# Redesigning a nanobody against a Tat signal sequence protein, step by step

The target is a bacterial protein annotated as a Tat (twin-arginine translocation) pathway signal sequence.

Target sequence: MERRHFIKRAGAAVALAGVGGGVLAACSPPASNQENSQTSETQETSPSMQNNEVIAHYVLFWLNDGLSEQEVNDFTGFFEELKTIPGIKSLHYGRAAATHQRDVVDNSFTYNLLVYFDSMDEINVYETHPIHLAAIEKYSKFWNKVVVHDSVLKQAVV

Starting nanobody, numbered sequentially along the chain: EVQLVESGGGLVQAGESLRLSCAASGSTLSDYAVGWYRQPPGKQREGVAAILKSGVTGYAESVKGRFAISKANAKNTVYLQMNSLRPEDTAVYYCKVFEVSKDYWGQGTQVTVSS

In silico complex, binder last:
């Protein structure tokens, strides 16, 4: 049994939202007990990326149960739309590989997507791009769970 | 059956404006995202603007601030206002409806910007 539903924010979040809400009602004010006079020097310096660093945008999709194999295959139209967005360094997508099963292997996803970008600006453009927004609006009904991992990759010297 | 007809293309000088139209029949455009794409000579088709069914709009960086997408629901039509046109905006422009069962494309309208 997959845990896909607890991550999907539609419907299921309602059941979880009620768990702690009554307990924490006005229990402690937010950290606003602190004065608003903290120095602001720590917030702005965003680290620049080093040479040869890339951003990996890694996404796992669990599609809805009951889709036909044709419908599962048709979902790749989502990735074909995304690859038309300028600024992508590379884009790959696929199904789980039949590697040796181990406790740390979670190959329960339907498709993954791996997108590389050269900078934060490029992924920001991608995420707000009109084609990305339109593709999400069209295809999001095909999945019940999505997990995103964004990372800055460094090349390991071997 | 959904049909899309683009119009409003033509030959213009750099710095001028055009307004493209995408008129639909067989589908209600306000129910779907609608995108404008262009295909420059010898290049792949690229997306330039979209309007979501919520009315939220988005633009490719190369046209941001110069192009504006809008819809007139009473006319079942989506527009692309193109200002400050440049020679690199020369392309065939297509509209596309992001319909659930399949994508629908228009036949395209040529925009040529001379310097």

Every structure and every binding effect described here is a computed prediction; nothing has been measured.

## 1. Leu52Asp + Tyr59Phe

The binder with Leu52Asp + Tyr59Phe is predicted to be a far weaker hit than the parent, here the starting design, which stays in place. Leu52, in CDR2, rests against the target's Leu133 and Ala134, while Tyr59 only grazes Pro130. The model can't place the altered binder reliably, so its new contacts are unknown. A likely reason for the loss is that Asp52 puts a negative charge where a greasy side chain met greasy neighbors.

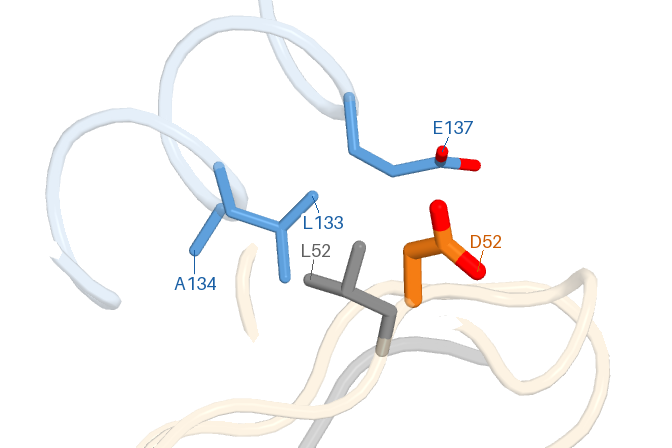
Leu52Asp near the target's Leu133, Ala134 and Glu137, with the old side chain in gray, the new one in orange and target residues in blue. Throughout, dashed lines are the polar contacts of just the one model drawn; a bond that most other predictions lack is treated as absent in the text.

## 2. Ala50Ile + Gly58Phe

Ala50Ile + Gly58Phe probably impairs binding, and the computed drop is large; the parent is kept. Both positions are in CDR2 and both face the target's Pro130: Ala50 sits snugly against it, and Gly58 makes only slight contact. With no dependable pose for the variant, the contacts can't be compared. Both new side chains are much bulkier, so crowding around Pro130 is a fair suspicion, though the pair doesn't show which one matters more.

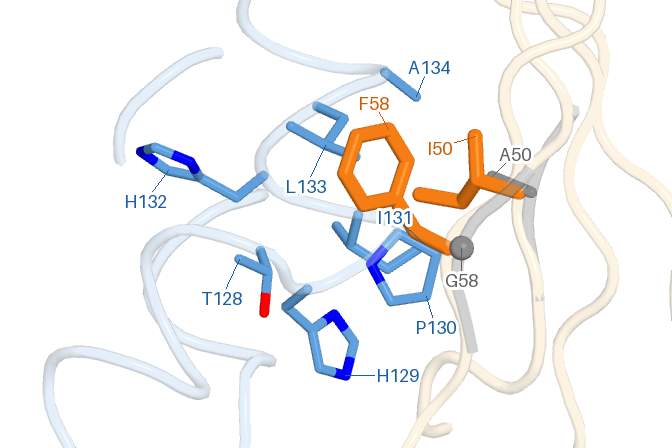
Ala50Ile and Gly58Phe laid onto the earlier design's pose, near target residues including His129, Pro130 and Leu133.

## 3. Leu52Asn + Tyr59Trp

The way I see it, Leu52Asn + Tyr59Trp is a loss for binding, and a large one by prediction. The parent is unchanged. Leu52 again gives up its place against the target's Leu133 and Ala134, this time to a polar but uncharged side chain, and Tyr59, at the edge of Pro130, becomes a larger aromatic. The variant's pose is too uncertain to read. Asn52 probably suits this nonpolar patch poorly, but Trp59 may share the blame.

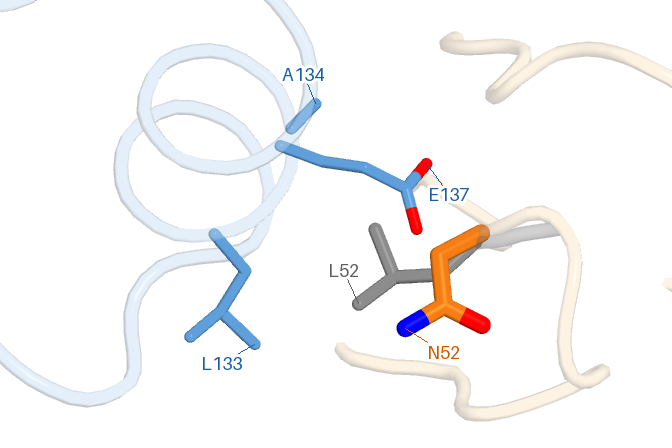
Leu52Asn laid onto the earlier design's pose, near the target's Leu133, Ala134 and Glu137.

## 4. Lys53Asn + Val100Gln

The binder with Lys53Asn + Val100Gln is expected to be a much weaker hit than the parent, which therefore stands. In CDR2, Lys53 lies against the target's Glu137 and also hydrogen-bonds to it through its own backbone. In CDR3, Val100 leans on the target's Lys141. The model offers no trustworthy arrangement after the change. Losing the positive charge near Glu137 could hurt, but the two replacements can't be separated.

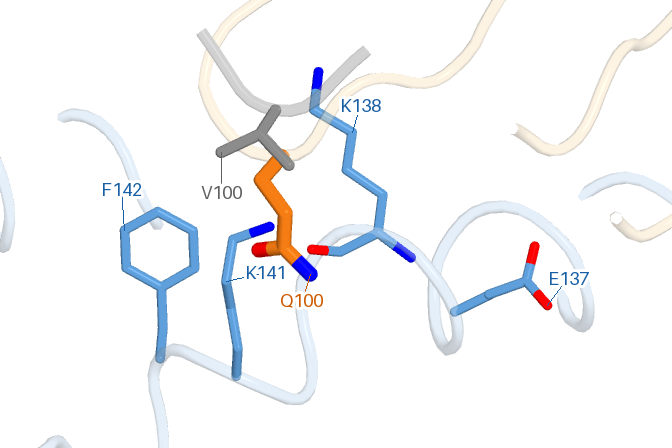
Val100Gln laid onto the earlier design's pose, near the target's Glu137, Lys138, Lys141 and Phe142.

## 5. Lys53Ile + Phe98Pro

Lys53Ile + Phe98Pro probably impairs binding, a plain loss in the prediction, and the parent carries on. Phe98, in CDR3, covers a broad patch made of the target's Glu81, Ala134, Ala135 and Lys138, while Lys53 keeps its contacts with Glu137. Where these two residues end up in the variant is unclear. Proline lacks the aromatic ring that spans the patch, which may explain part of the result; Ile53 changes at the same time.

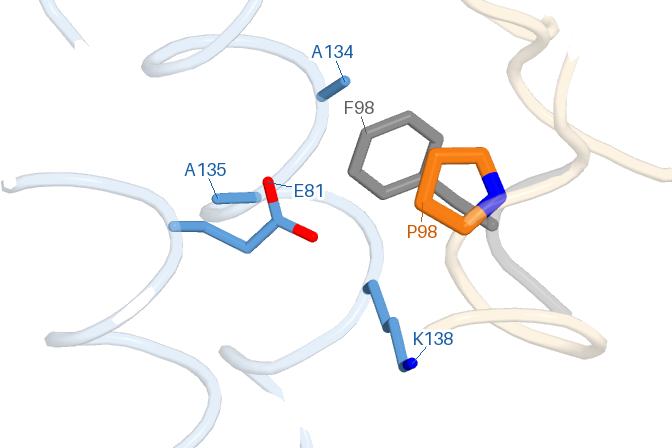
Phe98Pro laid onto the earlier design's pose, near the target's Glu81, Ala134, Ala135 and Lys138.

## 6. Lys53Arg + Glu99Asp

The way I see it, Lys53Arg + Glu99Asp is a loss for binding, plain rather than large in the computed comparison. The parent remains. Both replacements are conservative: Arg53 keeps the positive charge facing the target's Glu137, and Asp99 keeps the negative charge of a CDR3 residue that only brushes the target's Lys138. The contacts don't explain the loss, since the variant has no reliable pose.

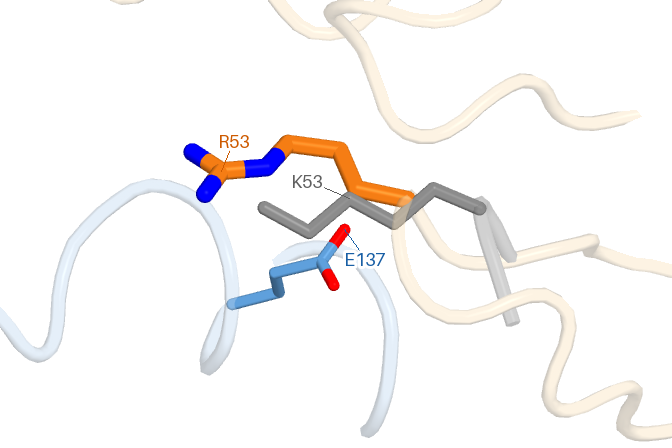
Lys53Arg near the target's Glu137.

## 7. Lys96Glu + Phe98Tyr

The binder with Lys96Glu + Phe98Tyr is modelled as a far weaker hit than the parent, which is retained. Lys96, in CDR3, forms a salt bridge with the target's Glu81. Phe98 covers Glu81, Ala134, Ala135 and Lys138. The variant's interface can't be resolved with confidence, but Glu96 would set like charges against each other at Glu81, the likeliest source of trouble. Tyr98 keeps an aromatic ring, and its own effect stays hidden.

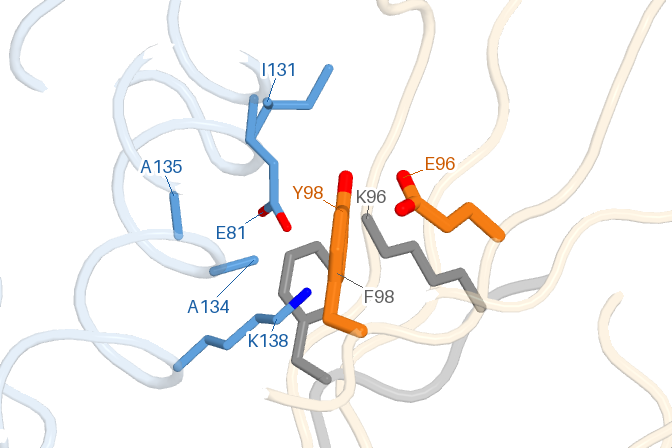
Phe98Tyr and Lys96Glu near the target's Glu81, Ile131, Ala134, Ala135 and Lys138.

## 8. Lys53Ile + Glu99Asp

Lys53Ile + Glu99Asp probably impairs binding, with a large predicted drop, so the parent holds. Each replacement has appeared before with a different partner. Ile53 removes the charge that faces the target's Glu137, and Asp99 shortens the side chain near Lys138. Paired with Asp99, Ile53 fares worse here than Arg53 does in step 6. That hints that a greasy side chain is the poorer choice beside Glu137, though no pose is firm enough to confirm it.

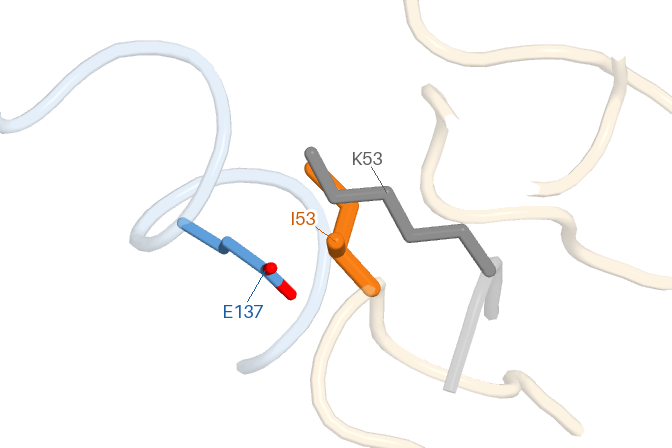
Lys53Ile near the target's Glu137.

## 9. Ala50Gly + Leu52Phe

The way I see it, Ala50Gly + Leu52Phe is a loss for binding, and the prediction makes it a large one. The parent stays. Ala50 gives up the small methyl group that meets the target's Pro130, and Leu52, set against Leu133 and Ala134, becomes a bulky aromatic. Phe52 is still nonpolar, so greasiness alone doesn't seem to be enough at this spot; size or shape may count too. The uncertain pose leaves Gly50 equally open to suspicion.

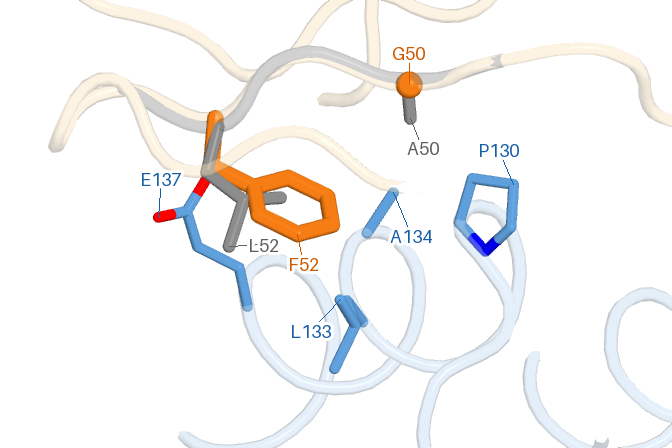
Leu52Phe and Ala50Gly laid onto the earlier design's pose, near the target's Pro130, Leu133, Ala134 and Glu137.

## 10. Thr57Ser + Tyr59Phe

The binder with Thr57Ser + Tyr59Phe is predicted to be a stronger hit than the parent, and it becomes the new parent. The direct contacts hardly move: residue 57 has no lasting contact before or after, and residue 59 still just grazes the target's Pro130. What appears is a hydrogen bond from the backbone of the binder's Gly47 to the target's His129. The contacts don't show how the replacements bring this about. Phe59 was also present in step 1, which shifts suspicion there toward Asp52.

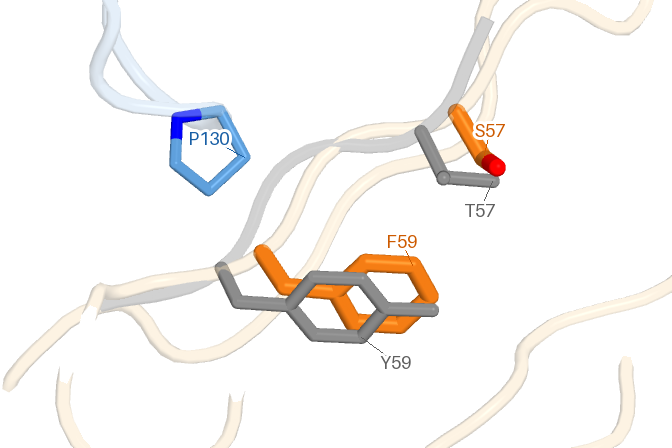
Tyr59Phe and Thr57Ser near the target's Pro130.

## 11. Gly35Asp + Lys102Arg

Gly35Asp + Lys102Arg probably impairs binding, and heavily so in the model; the step 10 design remains the parent. Gly35, in CDR1, lightly touches the target's Ile131, and Lys102, in CDR3, has no lasting contact. Arg102 keeps its charge, so the more suspect replacement is Asp35, which brings both bulk and a negative charge next to a nonpolar residue. The pose is too doubtful to test that idea.

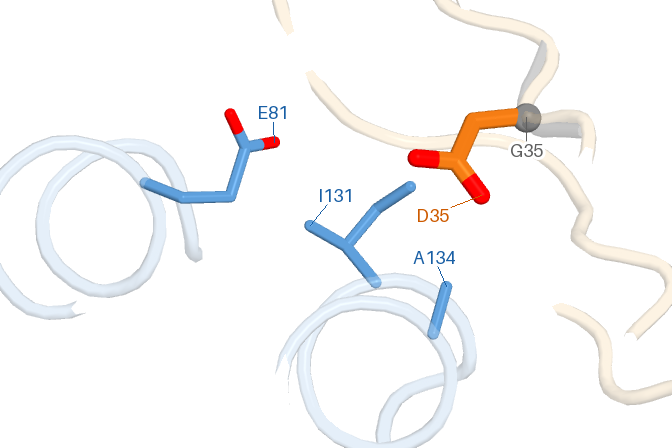
Gly35Asp laid onto the earlier design's pose, near the target's Glu81, Ile131 and Ala134.

## 12. Ala33Ser + Lys96Asn

The way I see it, Ala33Ser + Lys96Asn is a loss for binding, computed to be large. The parent doesn't change. Ala33, in CDR1, nestles against the target's Ala134, and Ser33 is only slightly larger and more polar. Lys96 holds the salt bridge to Glu81, which the uncharged Asn96 can't form. That missing charge pair is the simpler explanation, but the model has no settled pose, and Ser33 can't be cleared.

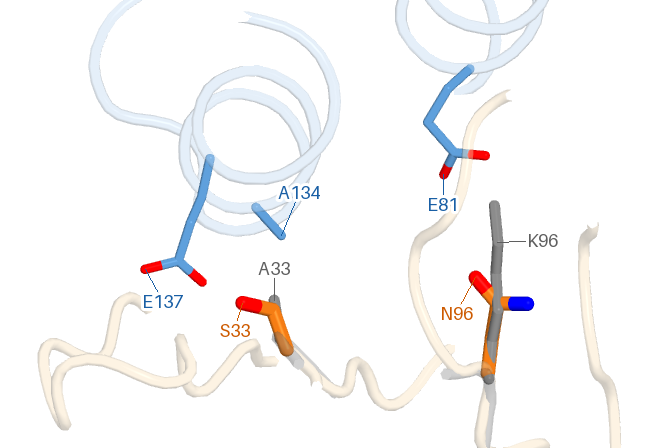
Ala33Ser and Lys96Asn laid onto the earlier design's pose, near the target's Glu81, Ala134 and Glu137.

## 13. Ala33Arg + Ala50Trp

The binder with Ala33Arg + Ala50Trp is expected to be a far weaker hit than the parent, which is kept. Two small side chains give way to two very large ones: Ala33 sits against the target's Ala134, and Ala50 against Pro130. No believable pose comes out of the model. Lack of room is the natural inference, since both alanines sit close to the target surface.

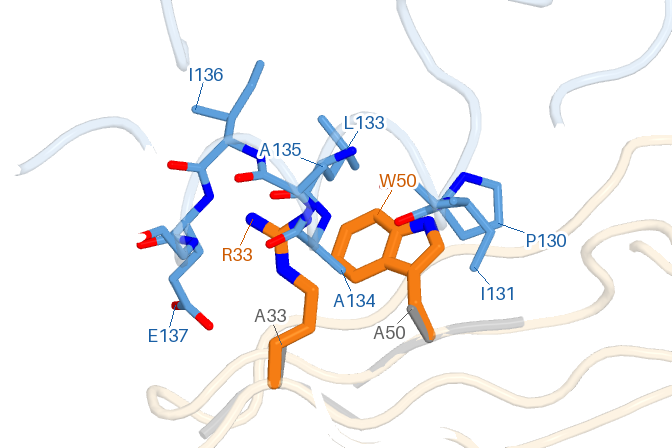
Ala50Trp and Ala33Arg laid onto the earlier design's pose, near target residues including Pro130, Leu133, Ala134 and Glu137.

## 14. Lys53Thr + Gly58Ser

Lys53Thr + Gly58Ser probably improves binding, a plain gain by prediction, and both replacements are carried forward in a new parent. Thr53 keeps the backbone hydrogen bond to the target's Glu137 and adds one from its side chain. Ser58 goes from glycine's faint touch on Pro130 to a fuller contact, and its side chain hydrogen-bonds to the backbone of Thr128. Small polar groups seem able to meet the polar groups here, though the gain belongs to the pair.

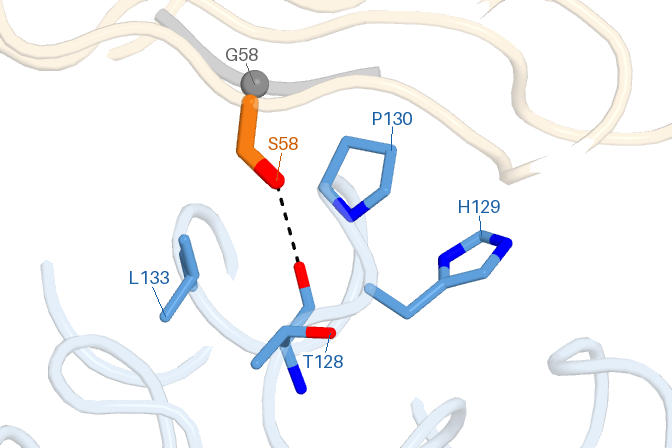
Gly58Ser near the target's Thr128, His129, Pro130 and Leu133.

## 15. Ser58Gly + Phe59Tyr

The way I see it, Ser58Gly + Phe59Tyr is a loss for binding, a plain one in the computed ranking, so the parent keeps Ser58 and Phe59. This step returns both positions to their starting residues. Gly58 loses the hydrogen bond to the target's Thr128 backbone and most of the contact with Pro130. Residue 59 touches Pro130 lightly either way. The visible change is thus at 58, which probably accounts for much of the loss.

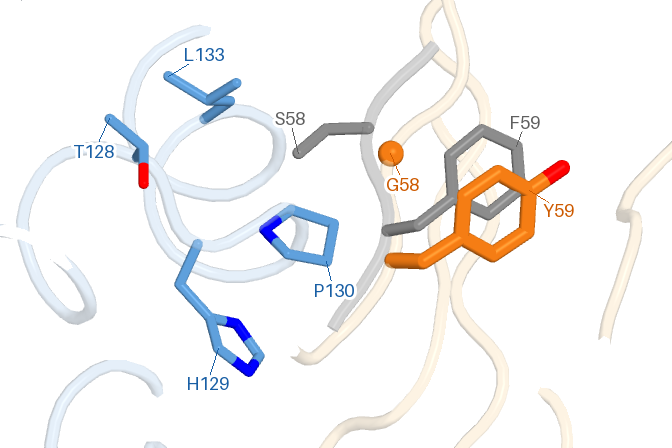
Ser58Gly and Phe59Tyr near the target's Thr128, His129, Pro130 and Leu133.

## 16. Phe59Tyr + Phe98Gly

The binder with Phe59Tyr + Phe98Gly is modelled as a much weaker hit than the parent, which stays. Phe98 covers the target's Glu81, Ala134, Ala135 and Lys138, and glycine has no side chain to replace it. Tyr59 also features in the milder loss of step 15, so the emptied position 98 is the likelier cause of this larger one. The pose itself is unresolved.

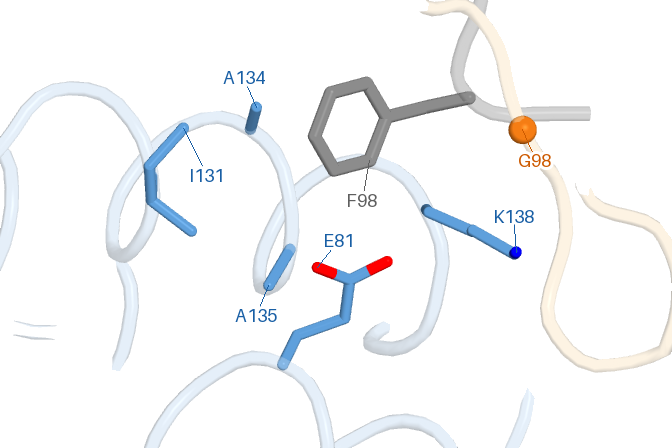
Phe98Gly laid onto the earlier design's pose, near the target's Glu81, Ile131, Ala134, Ala135 and Lys138.

## 17. Leu52Ile + Phe98Trp

Leu52Ile + Phe98Trp probably improves binding, a plain predicted gain, and the pair joins the parent. Ile52 stays against the target's Leu133 and Glu137 but loses touch with Ala134. Trp98 still covers Ala134 and Lys138, gives up Ala135, and gains a hydrogen bond to Glu81. Nearby, the binder's Val56 now reaches Leu133. Tryptophan offers both a broad ring and a polar group, which plausibly suits this mixed patch, but Ile52 may contribute as well.

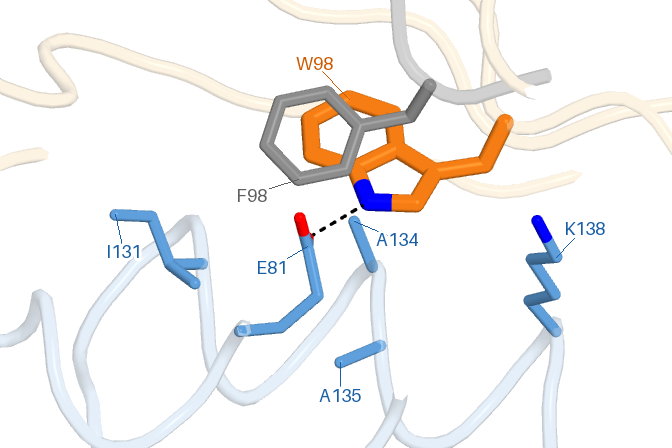
Phe98Trp near the target's Glu81, Ile131, Ala134, Ala135 and Lys138.

## 18. Ile52Phe + Lys96Ser

The way I see it, Ile52Phe + Lys96Ser is a loss for binding, and a large one in the prediction; the parent is left as it was. Ile52 sits against the target's Leu133 and Glu137, and Lys96 forms the salt bridge with Glu81. Ser96 has no charge to keep that bridge, a probable cause. Phe52 is again part of a losing pair, as in step 9, but without a firm pose its share can't be fixed.

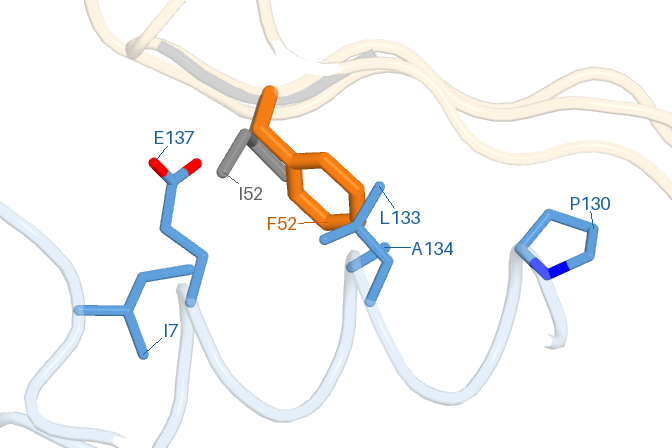
Ile52Phe laid onto the earlier design's pose, near the target's Ile7, Pro130, Leu133, Ala134 and Glu137.

## The best design

The best design is the one from step 17. It carries Leu52Ile, Lys53Thr, Thr57Ser, Gly58Ser, Tyr59Phe and Phe98Trp, and is predicted to bind far better than the starting nanobody.

Final sequence: EVQLVESGGGLVQAGESLRLSCAASGSTLSDYAVGWYRQPPGKQREGVAAIITSGVSSFAESVKGRFAISKANAKNTVYLQMNSLRPEDTAVYYCKVWEVSKDYWGQGTQVTVSS

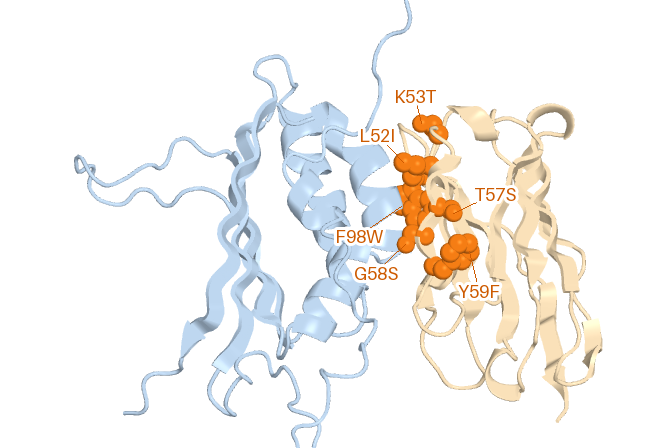
The whole final complex, with the target in pale blue, the binder in pale orange and the side chains that differ from the start as orange spheres.

## What this target wants from a binder

The predictions favor a positive charge at binder position 96, where lysine pairs with the target's Glu81. Glutamate, asparagine and serine there all belong to large losses, though each came with a partner. At 98 they favor a broad aromatic. Tryptophan is in the best design, while proline and glycine sit in losing pairs; tyrosine was tried only alongside the charge reversal at 96, so it remains unjudged.

In CDR2, position 52 favors a branched, nonpolar side chain against Leu133. Aspartate, asparagine and phenylalanine all appear in large losses. Position 53 does best with threonine beside Glu137, yet asparagine, isoleucine and arginine were never tested alone. Serine at 58 is well supported: it gains contacts with Thr128 and Pro130 when introduced and loses them when removed, though a neighbor changed each time.

Positions 33 and 50 seem to want alanine, small enough to sit close to Ala134 and Pro130; every replacement tried there, larger or smaller, is part of a large loss. The things to avoid, then, are bulk at these tight spots, acidic groups near Glu81 or the nonpolar patch, and the loss of the ring at 98.